Mutating a Minibinder Against a Polyhydroxyalkanoic Acid System Protein

The target is a polyhydroxyalkanoic acid system protein from a Chloroflexota bacterium, possibly a single domain of it. The binder is a helical miniprotein of 89 residues.

Target sequence: MLPKGNMQITRQHNRNKQQAKVWVDEKLVEMLAQFGDSVSDASHRWQGDTLEFAFRAGGLVSFRGTLAVSDSELRLELPFPFLAKGFEPRAADEVNKWLDENL

Starting binder sequence: SLLARLRRNLELLKRARDRLGGRRRFFTDLAVEVAEGILRELERRGEFSDEAIEALRGLAEFYRRHGSPEARRAFEAFYREAVEDYRRR

Backbone model:
């Protein structure tokens, strides 16, 4: 039994849902361009209002997660593989910094 | 021993990490955590698991792309020995 999502981050946004989804798409493009040398096998798809995504970080570890978008919140869920589990606090800090600067 | 050499390589990576900022530091922090995970597993099991060997291959690629020439050479030598040890088991 392993809880879903070792890292869960919920942030409020000041957009409507449609605008928030557009914002997510735009930021995803920007992040892939910014981190392209350090991220591989990146893919994503929308399932309704939830973005399902996957990538390999640093050639080391594969991640698979979701970003749910509502009229008021972004909810990120990213389970951490065993070998990267200790990285979760660092990753959470970095994600929250990005959201502080960009949301 | 392989354990001692992994510890030494991890210390070199941590020193390099401590001088970095931004994106390079972020992914080097990830590399440190993966290496520490492998170290803990090696300490517990006494041998490399299939998953650890795959992660070591990824670390070798990381050192090739982002490491100093010294760090790259040290890790490559370690990686070859680790693979050899894994194959003997």
């Amino acid at each position: 039994m392993l809880p879903k999502g070792n890292m869960q981050i919920t942030r409020q946004h000041n957009r409507n849902k449609q605008q928030a989804k557009v914002w997510v798409d735009e930021k995803l493009v920007e992040m892939l361009a910014q981190f392209g040398d350090s991220v591989s096998d990146a893919s994503h798809r929308w399932q309704g209002d939830t973005l399902e995504f996957a990538f390999r970080a640093g050639g080391l570890v594969s991640f698979r997660g979701t970003l749910a978008v509502s009229d008021s919140e972004l909810r990120l869920e990213l389970p951490f593989p065993f070998l990267a589990k200790g990285f979760e606090p660092r990753a959470a800090d970095e994600v929250n910094k990005w959201l502080d600067e960009n949301l | 021993s392989l354990l001692a050499r992994l510890r030494r390589n991890l210390e070199l990576l941590k020193r390099a990490r401590d001088r970095l900022g931004g994106r390079r530091r972020f992914f080097t922090d990830l590399a440190v955590e993966v290496a520490e995970g492998i170290l803990r597993e090696l300490e517990r099991r006494g041998e490399f698991s299939d998953e650890a060997i795959e992660a070591l291959r990824g670390l070798a690629e990381f050192y090739r792309r982002h490491g100093s020439p010294e760090a790259r050479r040290a890790f490559e030598a370690f990686y070859r020995e680790a693979v050899e040890d894994y194959r003997r088991r």

The site on the target combines helix and strand. One helical stretch supplies Gln34, Phe35 and Ser38, while Leu83, Ala84, Gly86, Phe87, Arg90, Ala91 and Glu94 form a second helical surface. The strand residues Arg56, Ala57, Leu60 and Val61, with a loop at Gly58 and Gly59, complete a largely hydrophobic patch with some polar and charged groups.

The starting binder meets this site mainly through its second helix, using Arg23, Phe26, Phe27, Asp29, Leu30, Glu33 and Ile38. From its third helix, Leu59 rests on target Leu60, and Arg57 lies near the similarly charged target Arg56.

All structures and outcomes here are computed predictions, unverified by measurement. Each mutant is built on the current lead, the best design up to that point, and compared with it. Mutations always refer to the binder.

Mutant 1. Valine 34 is changed to isoleucine and glycine 37 to alanine, both in the second helix. Val34 only grazes target Val61 and Leu83, and Gly37 hardly reaches Leu83. The mutant is predicted to bind more tightly than the starting design and becomes the current lead. Ile34 now packs against target Ala84, Ala37 against Leu83, and the unchanged binder Ala31 against Leu60. Each mutation adds one carbon, plausibly filling space over a hydrophobic surface, and alanine also suits a helix better than glycine does. Their separate contributions are unknown.

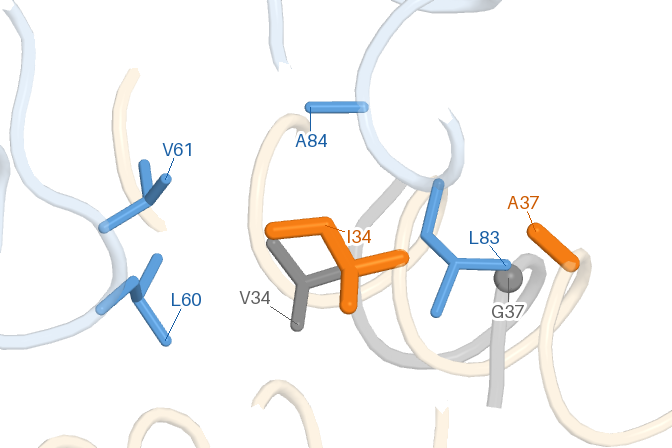
Valine 34 to isoleucine and glycine 37 to alanine, with old side chains in gray, new ones in orange, and target Leu60, Val61, Leu83 and Ala84 in blue. These views use one predicted model apiece and draw its polar contacts as dashes; the description keeps to bonds found in a majority of the models.

Mutant 2. Alanine 52, a third-helix residue in marginal contact with target Leu83, is changed to serine. With this mutation, the modelled hold on the target tightens, and Ser52 is carried forward. Serine adds a hydroxyl group but touches Leu83 just as lightly, so the contacts do not explain the gain.

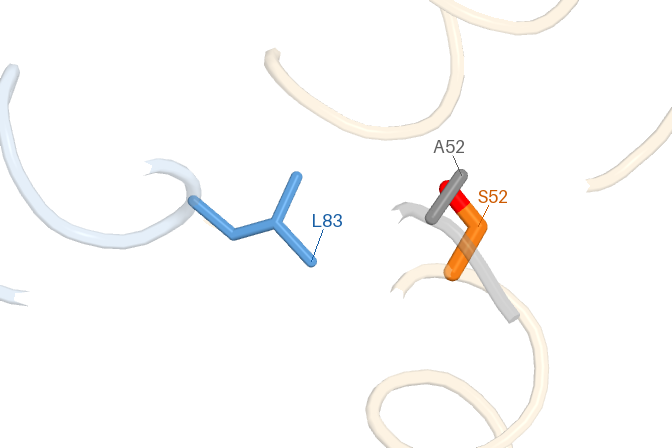
Alanine 52 to serine, beside target Leu83.

Mutant 3. Arginine 23 is changed to leucine. This second-helix arginine donates a hydrogen bond to the backbone of target Gln34 and lies against Phe35. The predicted effect on binding is strongly detrimental, and the lead is retained. Leu23 still touches Phe35, but its hydrocarbon side chain cannot make the hydrogen bond. That polar link probably helps fix this end of the binder helix in place.

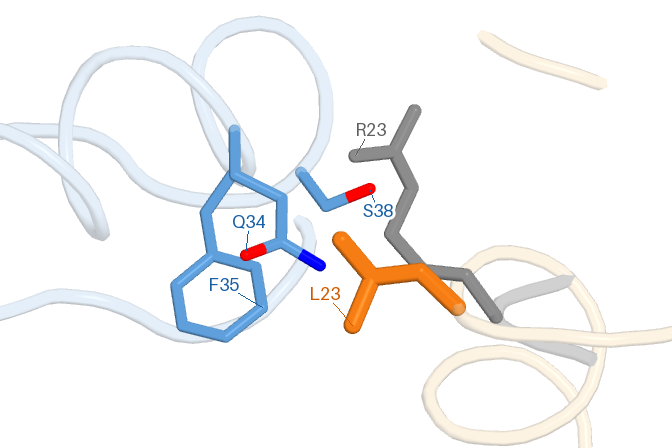
Arginine 23 to leucine, with target Gln34, Phe35 and Ser38.

Mutant 4. Arginine 5, in the first helix and without stable contact with the target, is changed to glutamine. The mutant is predicted to bind more loosely than the current lead and is set aside. Gln5 is also clear of the target, yet the interface shifts: binder Glu51 gains contact with Leu83, while Ala31 leaves Leu60 and Ile34 leaves Ala84. The lost packing may matter, though how this distant mutation brings it about is unclear.

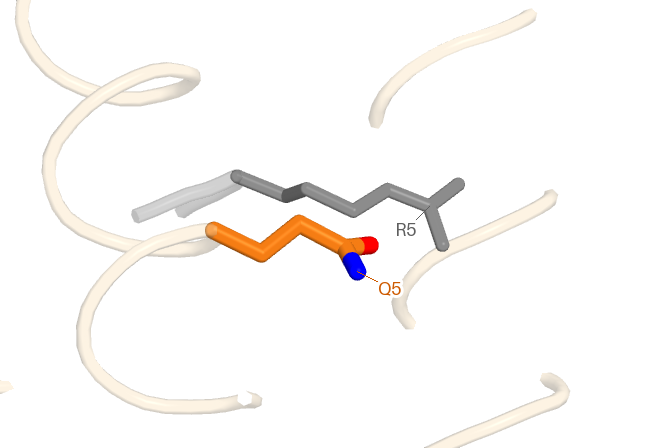
Arginine 5 to glutamine, with no target residue near enough to draw.

Mutant 5. Arginine 23 to leucine is combined with aspartate 29 to asparagine. Arg23 engages target Gln34 and Phe35, while Asp29, further along the same helix, forms a salt bridge with target Arg90. With these mutations, the predicted hold loosens greatly, and neither is kept. No reliable bound arrangement emerges. Asparagine preserves the shape of aspartate without its charge, so the salt bridge is presumably lost, but Leu23 is damaging enough alone to obscure the cost.

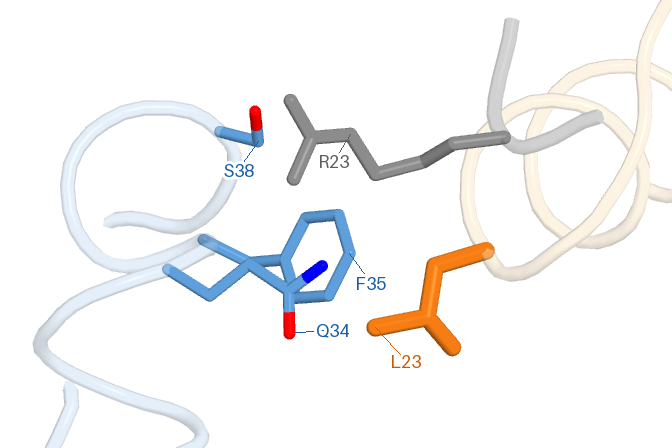
Arginine 23 to leucine in mutant 5, near target Gln34, Phe35 and Ser38.

Mutant 6. Isoleucine 34 is changed to leucine and glutamate 61 to methionine. Ile34 packs against target Val61 and Ala84, and Glu61, in the third helix, brushes Gly59. The computed effect on binding is highly unfavorable, so the lead stands. Leu34 contacts target Leu60 and Leu83 instead, and Met61 finds no lasting partner. Leucine has the volume of isoleucine but branches further from the backbone, which may fit this spot less well. The methionine could equally be responsible.

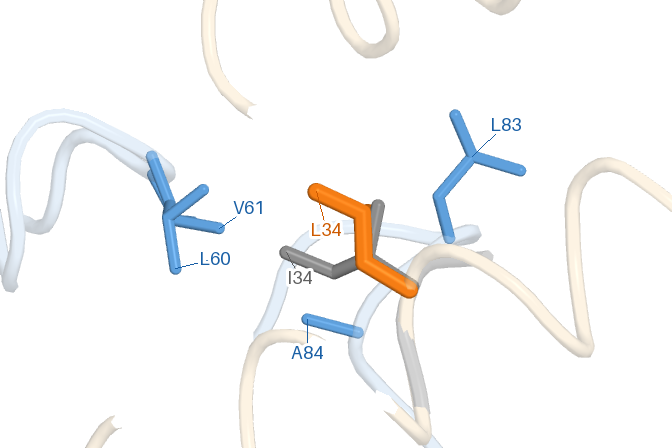
Isoleucine 34 to leucine, among target Leu60, Val61, Leu83 and Ala84.

Mutant 7. Arginine 23 is changed to proline and phenylalanine 62 to tyrosine. Arg23 holds target Gln34 and Phe35, and Phe62, in the third helix, lies on Leu60. The mutant is expected to bind more weakly than the current lead and is not adopted. Pro23 keeps the Phe35 contact without the hydrogen bond, and Tyr62 sits against target Gly58. Binder Phe27 gains Val39 and Ile34 gains Leu83, but Leu30 and Ala31 both lose Leu60. The missing hydrogen bond and the poorer coverage of Leu60 are both plausible causes.

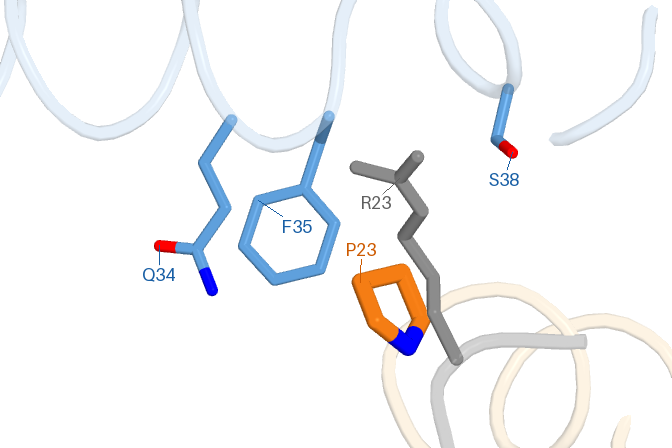
Arginine 23 to proline, with target Gln34, Phe35 and Ser38.

Mutant 8. Two third-helix residues change: glutamate 51 to aspartate and phenylalanine 62 to valine. Glu51 just reaches target Leu83, and Phe62 covers Leu60. With this pair, the modelled grip weakens sharply, and the lead is unchanged. The binder cannot be placed on the target with confidence. Valine may be too short to replace the aromatic ring, and both new residues are poorer helix formers than those they replace, so either could contribute.

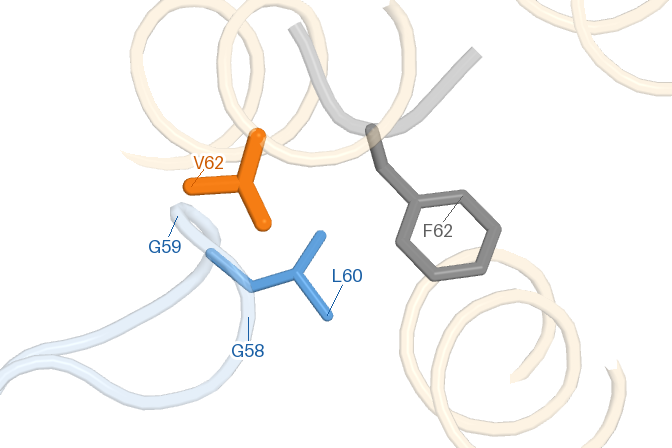
Phenylalanine 62 to valine, overlaid on the earlier design's pose, with target Gly58, Gly59 and Leu60.

Mutant 9. Phenylalanine 26 is changed to tryptophan and arginine 57 to glutamate. Phe26, in the second helix, packs against target Phe87, Arg90 and Glu94, while Arg57 sits close to target Arg56. The predicted effect is severely detrimental, and both mutations are discarded. The model gives no dependable complex. Reversing the charge near Arg56 should in principle relieve repulsion, which casts suspicion on the bulky indole at position 26. Neither mutation is tested alone, however.

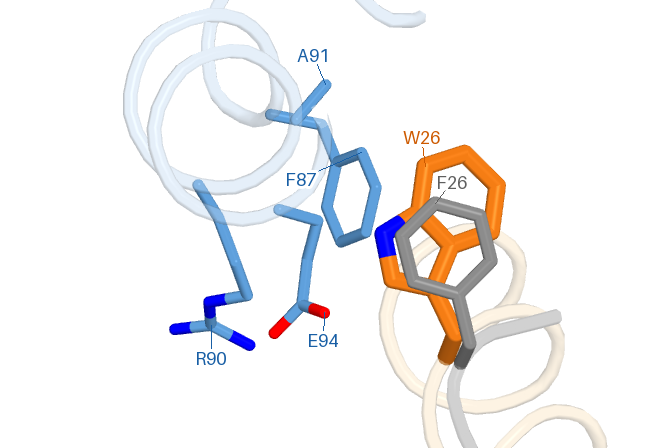
Phenylalanine 26 to tryptophan, with target Phe87, Arg90, Ala91 and Glu94.

Mutant 10. The mutations are arginine 23 to leucine, glycine 58 to arginine and tyrosine 86 to alanine. Arg23 contacts target Gln34 and Phe35. Gly58, in the third helix, skims target Gly59 and Leu60, and Tyr86, in the fourth, has no regular target contact. Predicted binding is far looser than for the current lead, which stays in place. The binding position is uncertain. Since Leu23 could account for the loss unaided, this mutant says little about the other two mutations.

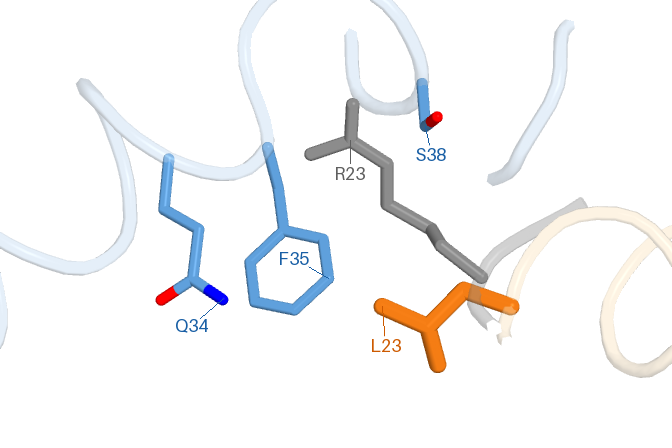
Arginine 23 to leucine in mutant 10, overlaid on the earlier design's pose, with target Gln34, Phe35 and Ser38.

Mutant 11. The mutations are glutamate 33 to alanine, glutamate 47 to serine and glycine 58 to arginine. Glu33, in the second helix, lies against target Gly86 and Phe87. Glu47 is a loop residue with no steady partner on the target, and Gly58 skims Gly59 and Leu60. With these mutations, the predicted hold tightens, and all three pass into the new lead. Ala33 retains Phe87, Ser47 stays off the target, and Arg58 packs on Leu60 despite approaching the positive Arg56. Binder Phe27 gains target Gly58 and Leu30 gains Ala57 and Val61, while Ala31 loses Leu60 and Ile34 loses Ala84. Removing a carboxylate from a hydrophobic surface and laying the aliphatic stem of arginine over Leu60 may both help, but no single mutation can be credited.

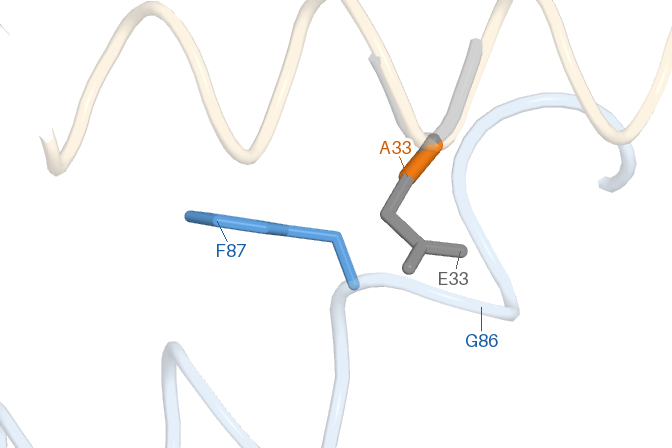
Glutamate 33 to alanine, beside target Gly86 and Phe87.

Mutant 12. Arginine 15 and arginine 45 are each changed to glutamate, and arginine 23 to leucine. Arg15 and Arg45, in the first and second helices, make no sustained target contact. In the current lead, Arg23 packs on target Gln34 and Phe35 and keeps its backbone hydrogen bond. The computed effect on binding is strongly adverse, and the mutant is dropped. Both glutamates remain off the target, binder Phe62 gains contact with target Gly58, and Leu23 touches only Phe35. Losing Gln34 is the simplest explanation, though the charge reversals may add to it.

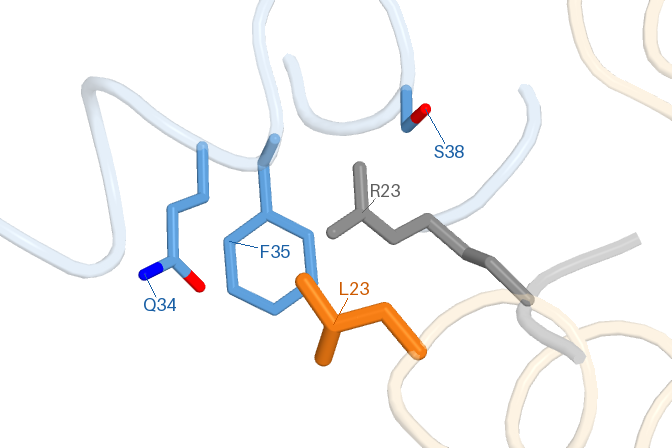
Arginine 23 to leucine in mutant 12, with target Gln34, Phe35 and Ser38.

Mutant 13. Arginine 23 to leucine is paired with aspartate 29 to serine. Arg23 engages target Gln34 and Phe35, and Asp29 now rests on Phe87 as well as pairing with Arg90. The mutant is predicted to bind far more loosely than the current lead and goes no further. No convincing complex forms in the model. Short, neutral serine cannot make a salt bridge, so the helix presumably loses polar attachments to both helical parts of the site.

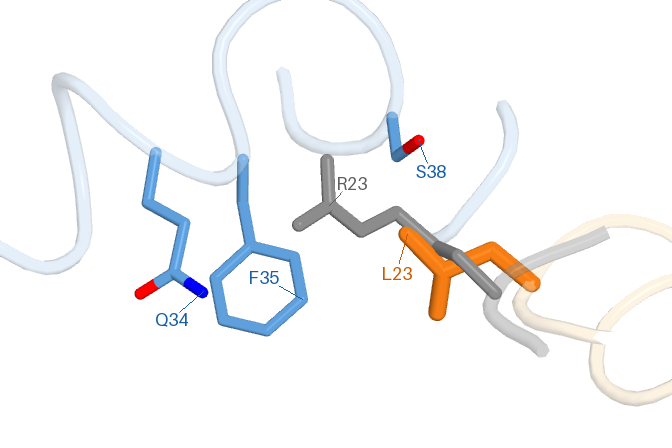
Arginine 23 to leucine in mutant 13, overlaid on the earlier design's pose, near target Gln34, Phe35 and Ser38.

Mutant 14. Arginine 23, the partner of target Gln34 and Phe35, is changed to leucine alone, this time in the lead from mutant 11. With this mutation, the expected hold slackens greatly, so arginine stays. The binder has no well-defined placement. The mutations acquired since mutant 3 evidently do not compensate for what arginine provides here.

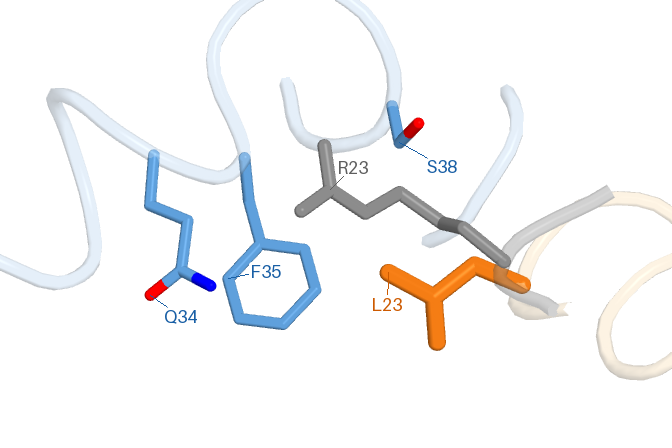
Arginine 23 to leucine as a single mutation, overlaid on the earlier design's pose, with target Gln34, Phe35 and Ser38.

Mutant 15. Leucine 39 to valine joins arginine 23 to leucine and aspartate 29 to serine. Leu39, in the second helix, has no consistent target contact, whereas Arg23 meets Gln34 and Phe35, and Asp29 meets Phe87 and Arg90. The predicted effect is highly detrimental, and none of the three is kept. As with mutant 13, the model finds no trustworthy arrangement. Val39 offers no rescue, and its own effect cannot be read.

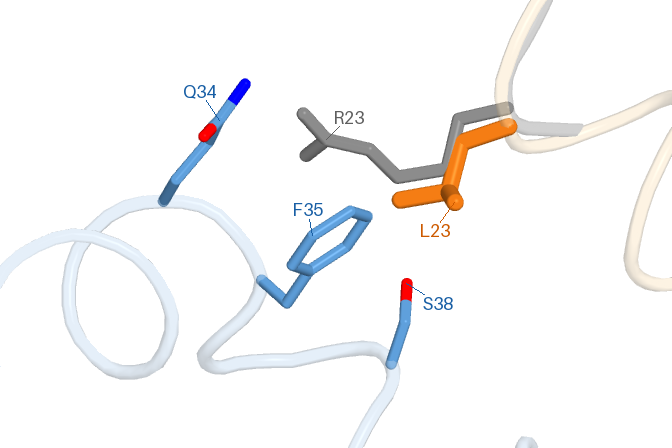
Arginine 23 to leucine in mutant 15, overlaid on the earlier design's pose, beside target Gln34, Phe35 and Ser38.

Mutant 16. Arginine 23 is changed to leucine and arginine 24 to glutamate. Arg23 contacts target Gln34 and Phe35, while its neighbor has no stable target partner. The mutant is expected to bind much more weakly than the current lead and is rejected. Leu23 keeps only Phe35, and Glu24 stays clear of the target. Binder Asp29 gains packing on Arg90 and Phe62 on Gly58, but Phe26 loses Arg90, Phe27 loses Gly58 and Leu30 loses Ala57. This pattern suggests that the helix seats differently once its link to Gln34 is gone.

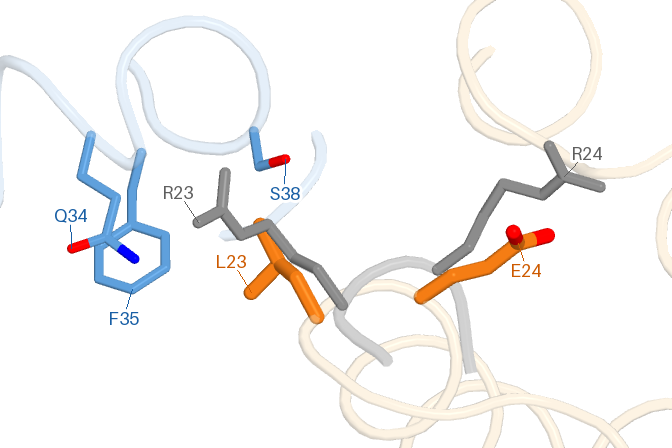
Arginine 23 to leucine and arginine 24 to glutamate, with target Gln34, Phe35 and Ser38.

Mutant 17. Aspartate 29, which touches target Phe87 and forms the salt bridge with Arg90, is changed to serine alone. With this mutation, the modelled hold loosens drastically, and aspartate is retained. The complex is no longer confidently predicted even though Arg23 is intact. Position 29 therefore matters in its own right, most probably because its carboxylate complements target Arg90.

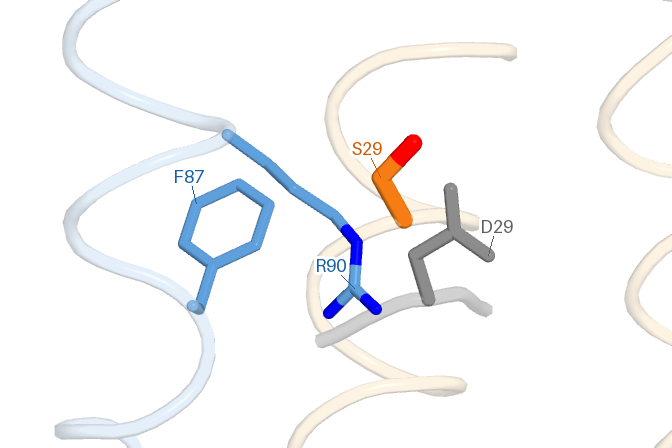
Aspartate 29 to serine, with target Phe87 and Arg90.

Mutant 18. Tyrosine 86, a fourth-helix residue with no persistent target contact, is changed to alanine alone. The computed effect on binding is strongly unfavorable, and the lead is kept. Ala86 is also away from the target, and the only other change is that binder Ala33 gains contact with target Gly86. These contacts do not account for the loss. The large ring may support the binder's own fold, and with it the shape of the binding face.

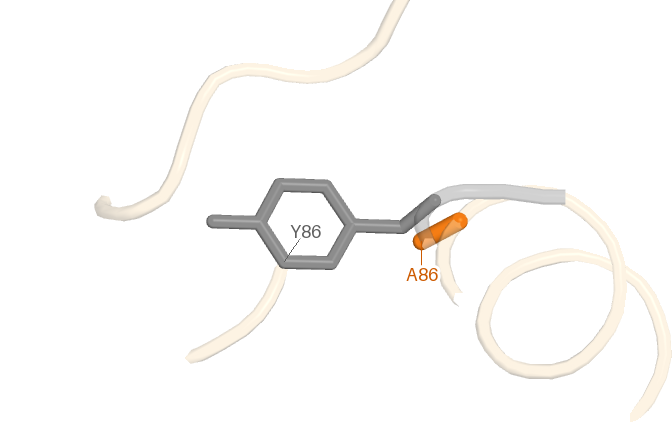
Tyrosine 86 to alanine, with the old binder overlaid on the new pose and no target residue close enough to draw.

The best design overall is mutant 11. It differs from the start at Ala33, Ile34, Ala37, Ser47, Ser52 and Arg58. It is predicted to bind far better than the starting design, and its interface is modelled with confidence.

Final binder sequence: SLLARLRRNLELLKRARDRLGGRRRFFTDLAVAIAEAILRELERRGSFSDESIEALRRLAEFYRRHGSPEARRAFEAFYREAVEDYRRR

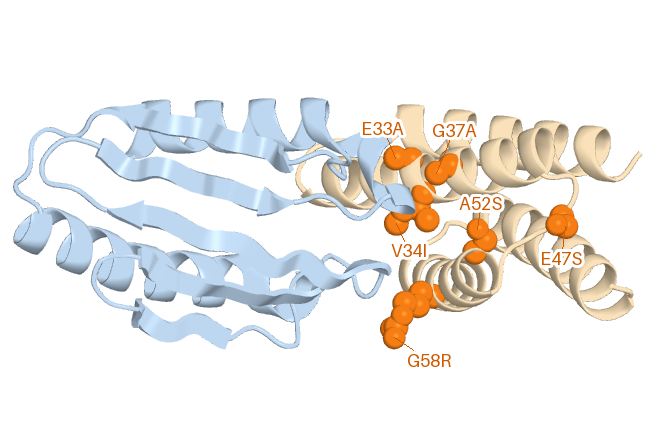
The final complex, with the target in pale blue, the binder in pale orange, and side chains that differ from the start as orange spheres.

Against this target, the predictions favor a helix with a hydrophobic face secured by polar links. Binder position 23 calls for arginine, which hydrogen-bonds to the backbone of target Gln34 while covering Phe35. Position 29 calls for aspartate, opposite target Arg90. Single mutations support both assignments.

The packing is carried by binder Phe26 against target Phe87, Arg90 and Glu94, by Phe27 against Ser38, Ala57 and Gly58, and by Leu30 against Ala57, Leu60, Val61 and Phe87. Alanines at 33 and 37 sit over target Phe87 and Leu83, and isoleucine at 34 meets Leu60 and Val61, although these preferences come from combined mutations. From the third helix, Arg58, Leu59 and Phe62 together cover target Leu60. Serine is favored over alanine at 52 for no evident structural reason.

The predictions argue against leucine at 23, serine at 29, and replacing Arg5 with glutamine or Tyr86 with alanine, even though those last two positions lie off the interface. Proline at 23, tryptophan at 26, asparagine at 29, leucine at 34, and valine or tyrosine at 62 also warrant caution, but each appears only alongside another mutation.